# A nanobody at the aromatic surface of 5-oxoprolinase subunit B

A tryptophan on a loop of 5-oxoprolinase subunit B from Rhodobacterales marked the site studied here. With a tyrosine and nearby phenylalanines it formed an aromatic cluster, bordered by a loop rich in charged residues. All the structures and changes in binding described here were computed, not measured.

Target sequence: MRHPQADRFPELCPFGMDGFLVRFALGFSEQANRAARDFGAEAARLPGVCEVVPALASVQIRLDLAQVDRAQGAAALRGLIRERDWLDRAEVRAQRCWHLPISFDGDDAPGLAQAAAKTGLGEAAAVAQILDARPRILAIGFAPGQPYLGLLPRPWDFPRRDSLADVPAGALTVAIRQLVLFANPSPTGWLQIARTAFRPFQPEADDPMPLRPGDMIRFHRISAAERLTLAESGDMGGARLEYLT

Starting nanobody: EVQLVESGGGLVQPGGSLRLSCAASGRTLSLLDMAWFRQAPGQEREFVAGIDLIDDSTLYADSVRGRFTNSRDNSKNTLYLQMNSLRAEDTAVYYCAAETRLYFLLGVRPEDYDYWGQGTLVTVSS

The two are predicted to dock like this:
């Protein structure tokens, strides 16, 4: 459903006792996702903002109520909303690319055959599309450090299942042209097509959530045996960061 | 602000049916997901069924799949849970929950939801 003039996006909504949610659309769009990230970056500079969590089409903003009250925070956020047309912005090139080793072997990919069938590709072609994709991190959330990636090519535009299956930590799952890398064991309606040794949340590290919204991901195929070896080597699981020019 | 009020709980015999309702009020246009959870005595809240309010796609726990149907009436801001073929193990307090952030995952854990109703008791007993 579309209601562009009557709804007046972006919309400022109360959220919890100490914060707000700024929404840029009812559903996902690349424009709303960019707007959420861009707005979040600027909102983080406002006095009294202590946490900013961009999501797929919205951004959660938490205030330190010892510095500002809710009315002051709301006024600042409304001012920022008015400063720009947040939805009319050009795509920004990725600044960082993560190289993630992933395994499609056996128990690492229990949903691969089903996902490939849904795409109308053979399994080898489906795997090749994932390996050739350069998705962007659209949001981090649901669990600490957990990335949502997209968009995949159009054959991956299929709905999640209406039933749950358990996936392990490191599961790479697919639906609706997107991937989710699960930080923790979870039930999900998404199809697990691969697994990584990389841990998105590393509480003992200097940077405990190394992934950032807007980062590009590049996948590299490994065996299940290699994944297990990389898991023993540390929380990066063989992931490496490249800065792009 | 969002408020959720459940209704429709009660006593029913095994094999019977019951329909739960969750009425949402307040800033309901900001809601993106709703779900039903349940809690039996001595147990943690467990996911029962969820619905994405944008595209109406649904998700069910295996224990209820095929017996329970999640649906909604947009004109009344009401979520329904139709429960058929009820069993003694379905006895629990049923909670409606909602959240406003778009993560593409229908949340299946209580901490994924920002708003909760008071609960409605369902007892399945012969």
């Amino acid at each position: 459903m579309r209601h562009p003039q009557a709804d007046r996006f972006p919309e400022l909504c109360p959220f919890g006792m100490d914060g707000f949610l700024v929404r840029f659309a009812l559903g996902f769009s690349e424009q709303a996702n960019r707007a959420a990230r861009d707005f979040g970056a600027e909102a983080a500079r406002l006095p009294g903002v202590c946490e900013v969590v961009p999501a797929l089409a919205s951004v959660q903003i938490r205030l330190d109520l010892a510095q500002v009250d809710r009315a002051q925070g709301a006024a600042a956020l409304r001012g920022l909303i008015r400063e720009r047309d947040w939805l009319d912005r050009a795509e920004v090139r990725a600044q960082r690319c993560w190289h993630l080793p992933i395994s499609f072997d056996g128990d690492d990919a229990p949903g691969l055959a089903q996902a490939a069938a849904k795409t109308g590709l053979g399994e080898a072609a489906a795997v090749a599309q994932i390996l050739d994709a350069r998705p962007r991190i659209l949001a981090i959330g649901f669990a600490p450090g957990q990335p949502y990636l997209g968009l995949l090519p159009r054959p991956w535009d299929f709905p999640r299942r209406d039933s749950l299956a358990d996936v392990p930590a490191g599961a790479l799952t697919v639906a609706i042209r997107q991937l989710v890398l699960f930080a923790n064991p979870s039930p999900t309606g998404w199809l697990q097509i691969a697994r990584t040794a990389f841990r998105p949340f590393q509480p003992e590290a200097d940077d405990p959530m190394p992934l950032r919204p807007g980062d590009m991901i590049r996948f590299h195929r490994i065996s299940a045996a290699e994944r297990l070896t990389l898991a023993e080597s540390g929380d990066m699981g063989g992931a490496r960061l490249e800065y792009l020019t | 602000e969002v408020q959720l009020v459940e209704s429709g709980g009660g006593l029913v015999q095994p094999g019977g049916s019951l329909r739960l309702s969750c009425a949402a009020s307040g800033r309901t246009l900001s809601l993106l997901d709703m779900a039903w959870f349940r809690q039996a005595p001595g147990q943690e809240r467990e996911f029962v069924a969820g619905i994405d309010l944008i595209d109406d796609s649904t998700l069910y726990a295996d224990s209820v799949r095929g017996r329970f149907t999640n649906s909604r009436d947009n004109s009344k801001n009401t979520l329904y849970l139709q429960m058929n073929s009820l069993r003694a193990e379905d006895t629990a307090v049923y909670y409606c929950a909602a959240e406003t952030r778009l993560y593409f995952l229908l949340g299946v854990r209580p901490e994924d939801y920002d708003y909760w109703g008071q609960g409605t008791l369902v007892t399945v007993s012969s």

Numbering ran sequentially along each chain, without an antibody scheme. In the starting model, the binder's CDR3 loop reached the aromatic cluster, while CDR2 and neighbouring framework residues met the target loop from R160 to L164. Each trial edited the best design so far, called the template, and was judged against it.

## The aromatic cluster and the charged loop

Trial 1 made the CDR3 edit Y103G, which was predicted to be harmful. The binder's tyrosine had rested against target A55, G141 and Y148, and with glycine the complex could not be modelled with confidence. Removing the ring probably both emptied that space and loosened the loop. The starting design remained the template.

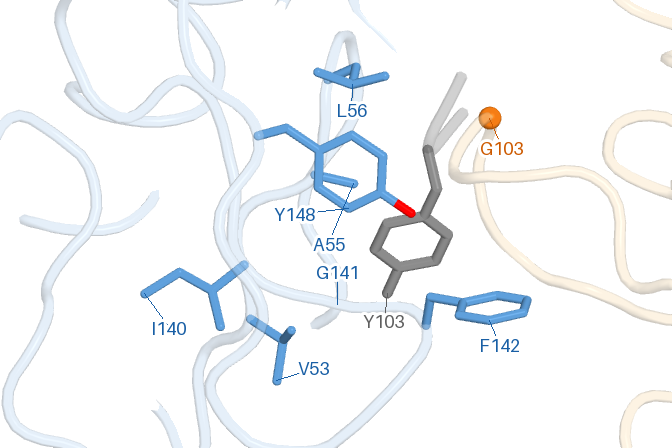
The Y103G edit, with the old side chain in gray, the new residue in orange and target residues, including A55, G141 and Y148, in blue. These views use one predicted model apiece and draw its polar contacts as dashes; the discussion ignores those that don't recur across predictions.

In trial 2, the CDR2 edit S57Y gave a far better predicted binder. Serine had only grazed target R160, whereas tyrosine lay against R160 and R161 and hydrogen-bonded to the R161 backbone. An aromatic ring suits arginine, offering a broad face to both its aliphatic stem and its flat, charged tip. Elsewhere, the binder gained contacts with target C13, L21 and R23, while framework F47 and Y60 lost theirs with target L164 and D162. S57Y was carried forward.

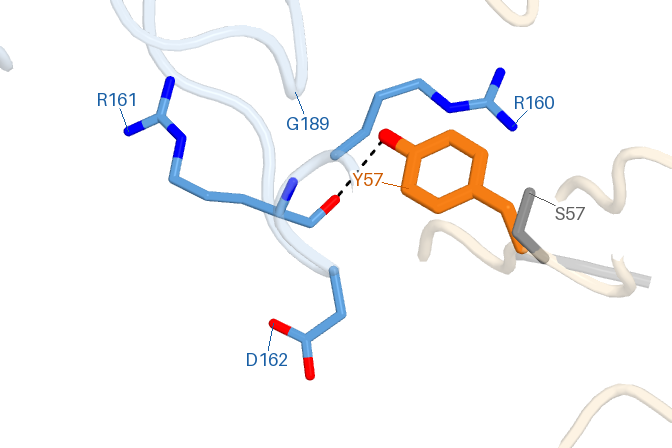
The S57Y edit beside target R160, R161 and D162.

Trial 3 combined Y57R/L105G and was strongly disfavored by the calculation. Binder Y57 had lain along the target arginines, and L105 in CDR3 had nestled among target F142, Y148, F182 and W190. The variant had no reliable placement. Charge repulsion at 57 and a lost hydrophobic anchor at 105 were both plausible causes, but the trial could not separate them.

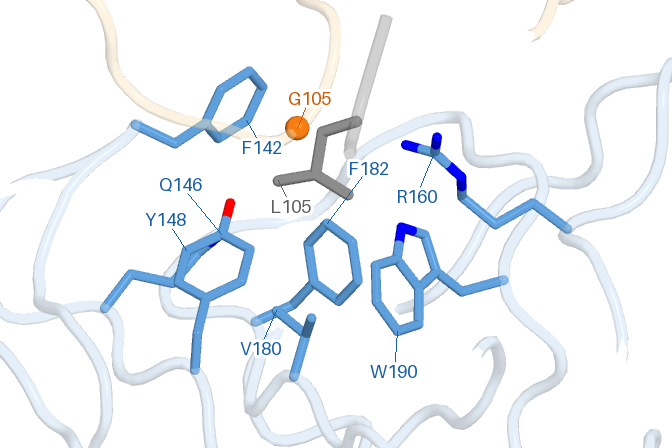
The L105G edit among target F142, Y148, F182 and W190.

## The rim of the cluster and the arginine pair

Trial 4, R101E/Y103I in CDR3, was predicted to be harmless but brought no gain. Binder R101 had touched target F15 and L21 and hydrogen-bonded to Q60, while glutamate merely brushed F142. Isoleucine at 103 kept contact with target Y148 but lost the hydrogen bond to it, and shifted from G141 and F142 toward L56 and A139. Two neutral edits or two opposing ones could have produced this result, and the pair was not kept.

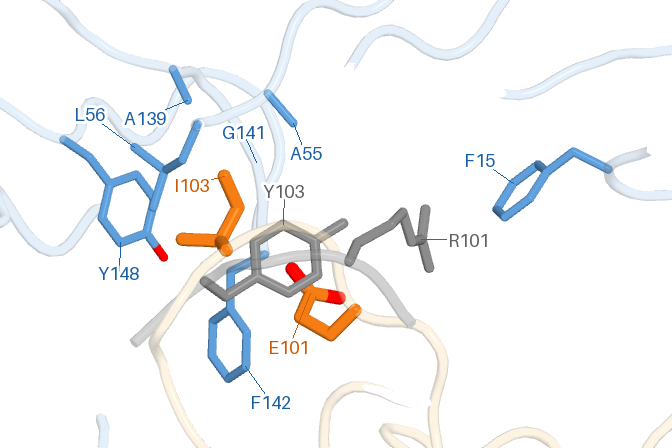
The R101E/Y103I edits with target F15, L56, A139, F142 and Y148.

Y103L, in trial 5, produced a poorer predicted binder. Leucine still met target F142 and Y148, but the G141 contact and the backbone hydrogen bond to Y148 disappeared. Binder T100 and F104 also lost their contacts with target R23 and Q178, respectively. In this template, a branched side chain apparently seated CDR3 less well than a flat ring.

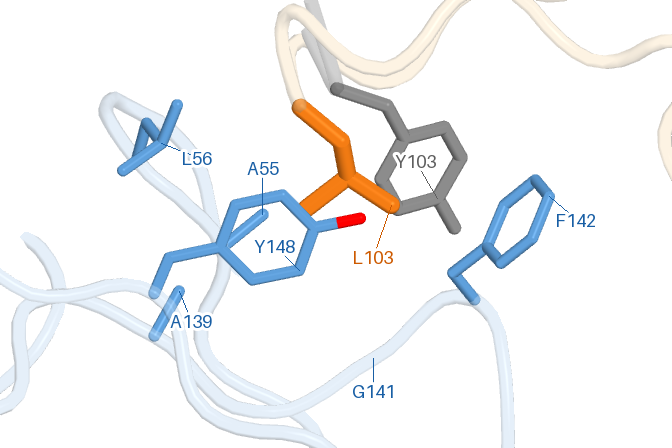
The Y103L edit near target G141, F142 and Y148.

Trial 6 introduced Y57F and left predicted binding about the same. Phenylalanine lost the hydrogen bond to the target R161 backbone, but stayed against R160 and R161 and also reached D162. This suggested that the ring, more than the hydroxyl, accounted for the advantage over serine. The template kept tyrosine.

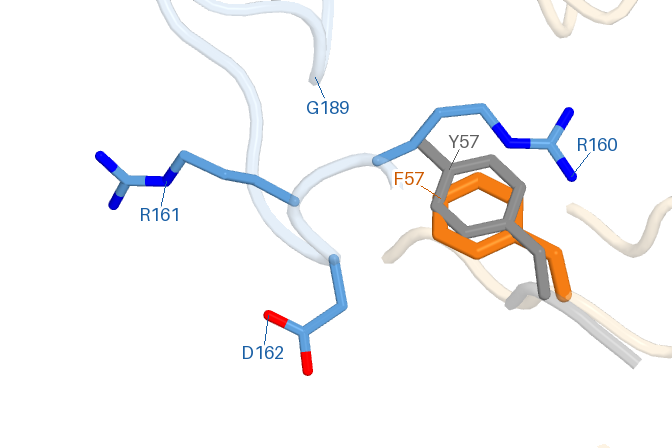
The Y57F edit alongside target R160, R161 and D162.

## The hydrophobic stretch of CDR3 and its flanks

The calculation strongly disfavored L105Y in trial 7. Leucine had fitted among target F142, Y148, F182 and W190, but the tyrosine variant yielded no trustworthy arrangement of the two proteins. An aromatic pocket need not welcome another ring, and here a longer, rigid side chain with a polar tip may have been hard to accommodate.

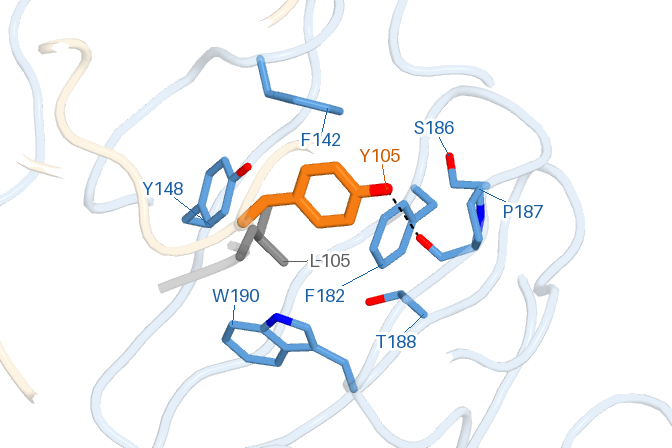
The L105Y edit with target F142, Y148, F182, P187 and W190.

In trial 8, Y103W was predicted to be harmless. Tryptophan preserved the contacts with target G141, F142 and Y148, including the backbone hydrogen bond, and spread onto A55, A139 and I140. The rim seemed to have room for a larger ring, but the extra coverage brought no clear benefit, so tyrosine stayed.

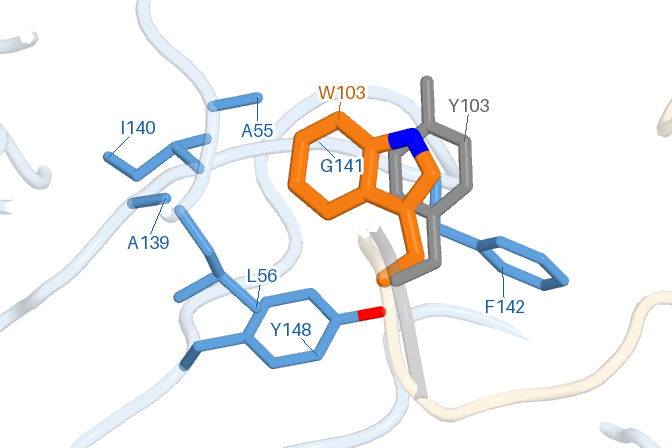
The Y103W edit near target A55, A139, I140, G141, F142 and Y148.

Trial 9 paired Y57K/L102I and gave a much poorer predicted binder. In the template, binder L102 had leaned on target G27, F28 and L56, and Y57 on the arginine pair. The new model was too uncertain to show what replaced those contacts. Lysine may have been repelled by the arginines, or isoleucine's branch near the backbone may have disturbed CDR3, but neither effect was isolated.

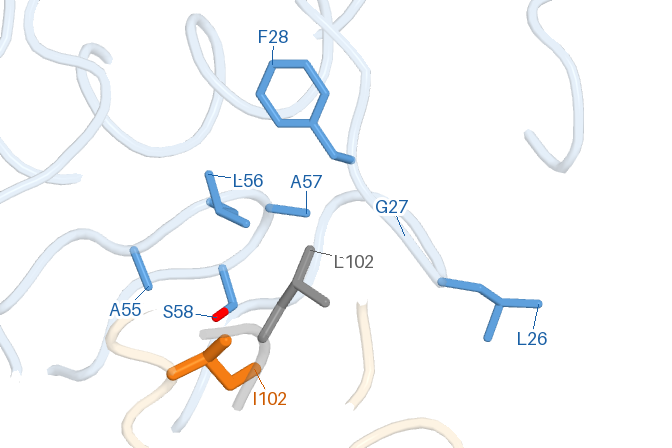
The L102I edit beside target G27, F28 and L56.

Trial 10 tested R101E alone, and it was predicted to be helpful. The arginine's contacts with target F15, L21 and Q60 gave way to a hydrogen bond from the glutamate's backbone to target R23. Binder T100 settled on F15, and framework F47 and Y60 regained their contacts, although S30 and T100 lost hydrogen bonds to R23. Removing a positive charge near R23 may have eased the fit. In hindsight, Y103I had probably cancelled this benefit in trial 4. R101E joined S57Y in the template.

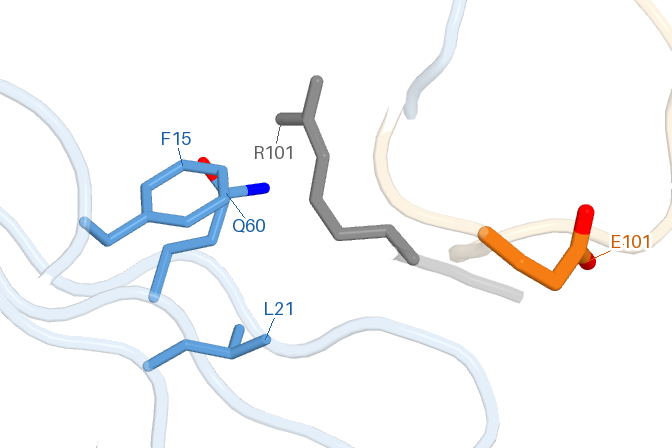
The R101E edit with target F15, L21 and Q60.

## Around the target tryptophan

L29V/L105W, in trial 11, was predicted to be very harmful. Binder L29 in CDR1 had only skimmed target E11 and R23, and valine made no consistent contact. Tryptophan at 105 retained leucine's aromatic partners and added target V180, so the contacts alone did not explain the loss. Crowding of the pocket would have been consistent with L105Y, though a contribution from L29V could not be excluded.

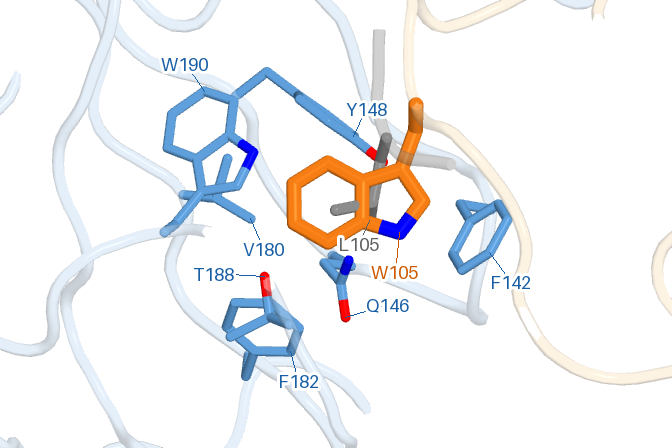
The L105W edit among target F142, Y148, V180, F182 and W190.

R27K/F104S, in trial 12, was favored by the calculation. In CDR1, lysine lost the arginine's faint contact with target P14. In CDR3, serine gave up the phenylalanine's packing against target G27, F28 and L56, kept the backbone hydrogen bond to R160, and gained a hydrogen bond to Q178 and a contact with W190.

Nearby, binder Y103 formed a hydrogen bond to the target I140 backbone and L105 reached V180, although binder D52 lost its salt bridge to R160. A small polar residue may have let CDR3 settle more closely, but neither edit was tested alone. Both entered the template.

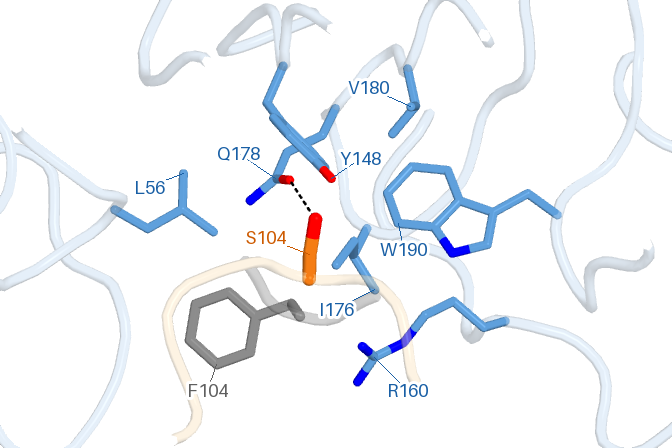
The F104S edit near target L56, R160, Q178 and W190.

## The rim and the margins of the site

Trial 13 returned to Y103L, which this time was predicted to be harmless. Leucine held on to target A55, G141, F142 and Y148 while losing A139 and I140, including the hydrogen bond. Unlike in trial 5, the G141 contact survived, and the intervening edits may have made the loop less dependent on the ring. With no gain, the template retained tyrosine.

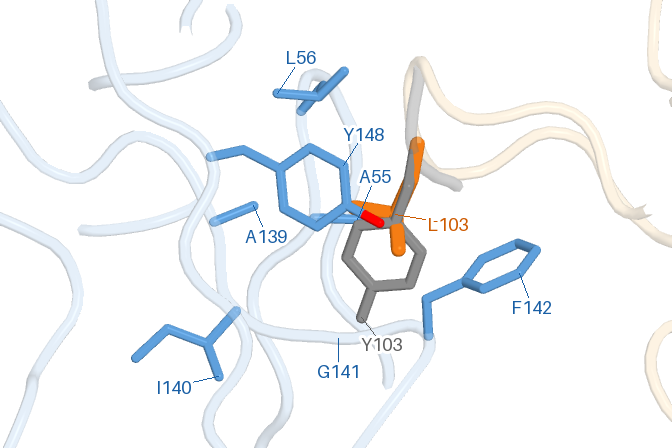
The Y103L edit with target A55, I140, G141, F142 and Y148.

The calculation was indifferent to the CDR2 edit T58E in trial 14. Threonine and glutamate alike made only glancing contact with target R161 and D162, which probably explained the tolerance. Binder E101 gained a salt bridge and a backbone hydrogen bond to target R23 without evident benefit, and the edit was not adopted.

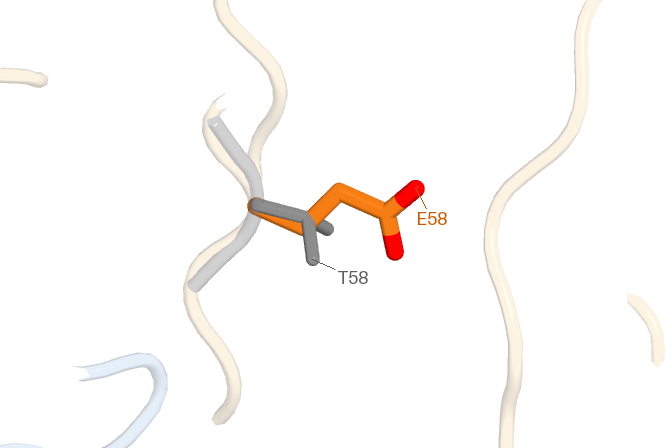
The T58E edit, with no target residue close enough to be drawn.

Trial 15 made L102V, giving a poorer predicted binder. Leucine had contacted target L21 and A55 and formed a main-chain hydrogen bond with L56, whereas valine scarcely reached L56. The shorter, β-branched side chain probably failed to hold this part of CDR3 against the target. The salt bridge from binder D52 to target R160 returned but did not compensate.

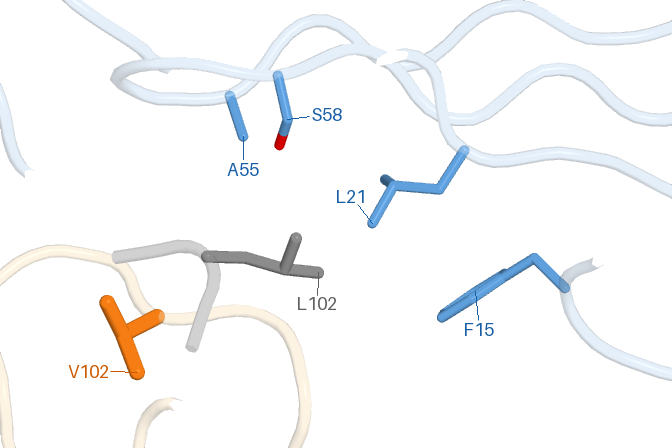
The L102V edit near target F15, L21, A55 and S58.

## The interface as a whole

The best design carried R27K/S57Y/R101E/F104S and was a far better predicted binder than the starting nanobody, with a confidently modelled interface.

Final nanobody: EVQLVESGGGLVQPGGSLRLSCAASGKTLSLLDMAWFRQAPGQEREFVAGIDLIDDYTLYADSVRGRFTNSRDNSKNTLYLQMNSLRAEDTAVYYCAAETELYSLLGVRPEDYDYWGQGTLVTVSS

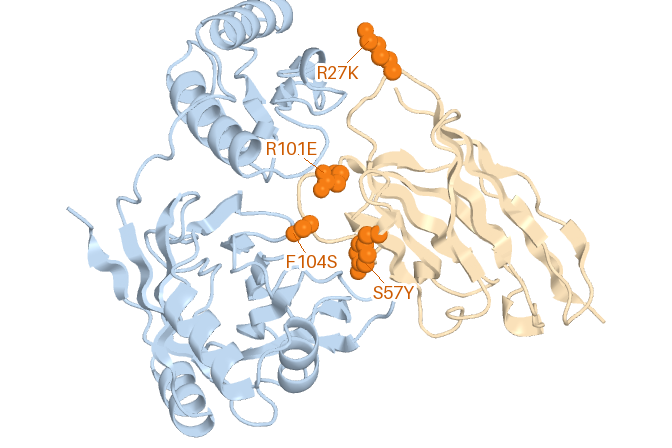
The whole final complex, with the target in pale blue, the binder in pale orange and the side chains that differ from the start as orange spheres.

The predictions favored a binder that engaged both the aromatic cluster and the charged loop. Leucine at binder position 105 suited the cluster, and leucine at 102 suited the surface around target A55 and L56. At 103, tyrosine or tryptophan served well, while leucine was tolerated only in the later template. An aromatic ring at 57, against target R160 and R161, gave the largest predicted gain and did not appear to need a hydroxyl. Glutamate was preferred to arginine at 101, and a small polar serine at 104 was favored in company with R27K.

The calculations argued against glycine at 103, valine at 102 and tyrosine at 105. On the less certain evidence of paired edits, they also argued against glycine or tryptophan at 105, isoleucine at 102 and a positive charge at 57 facing the target's arginines.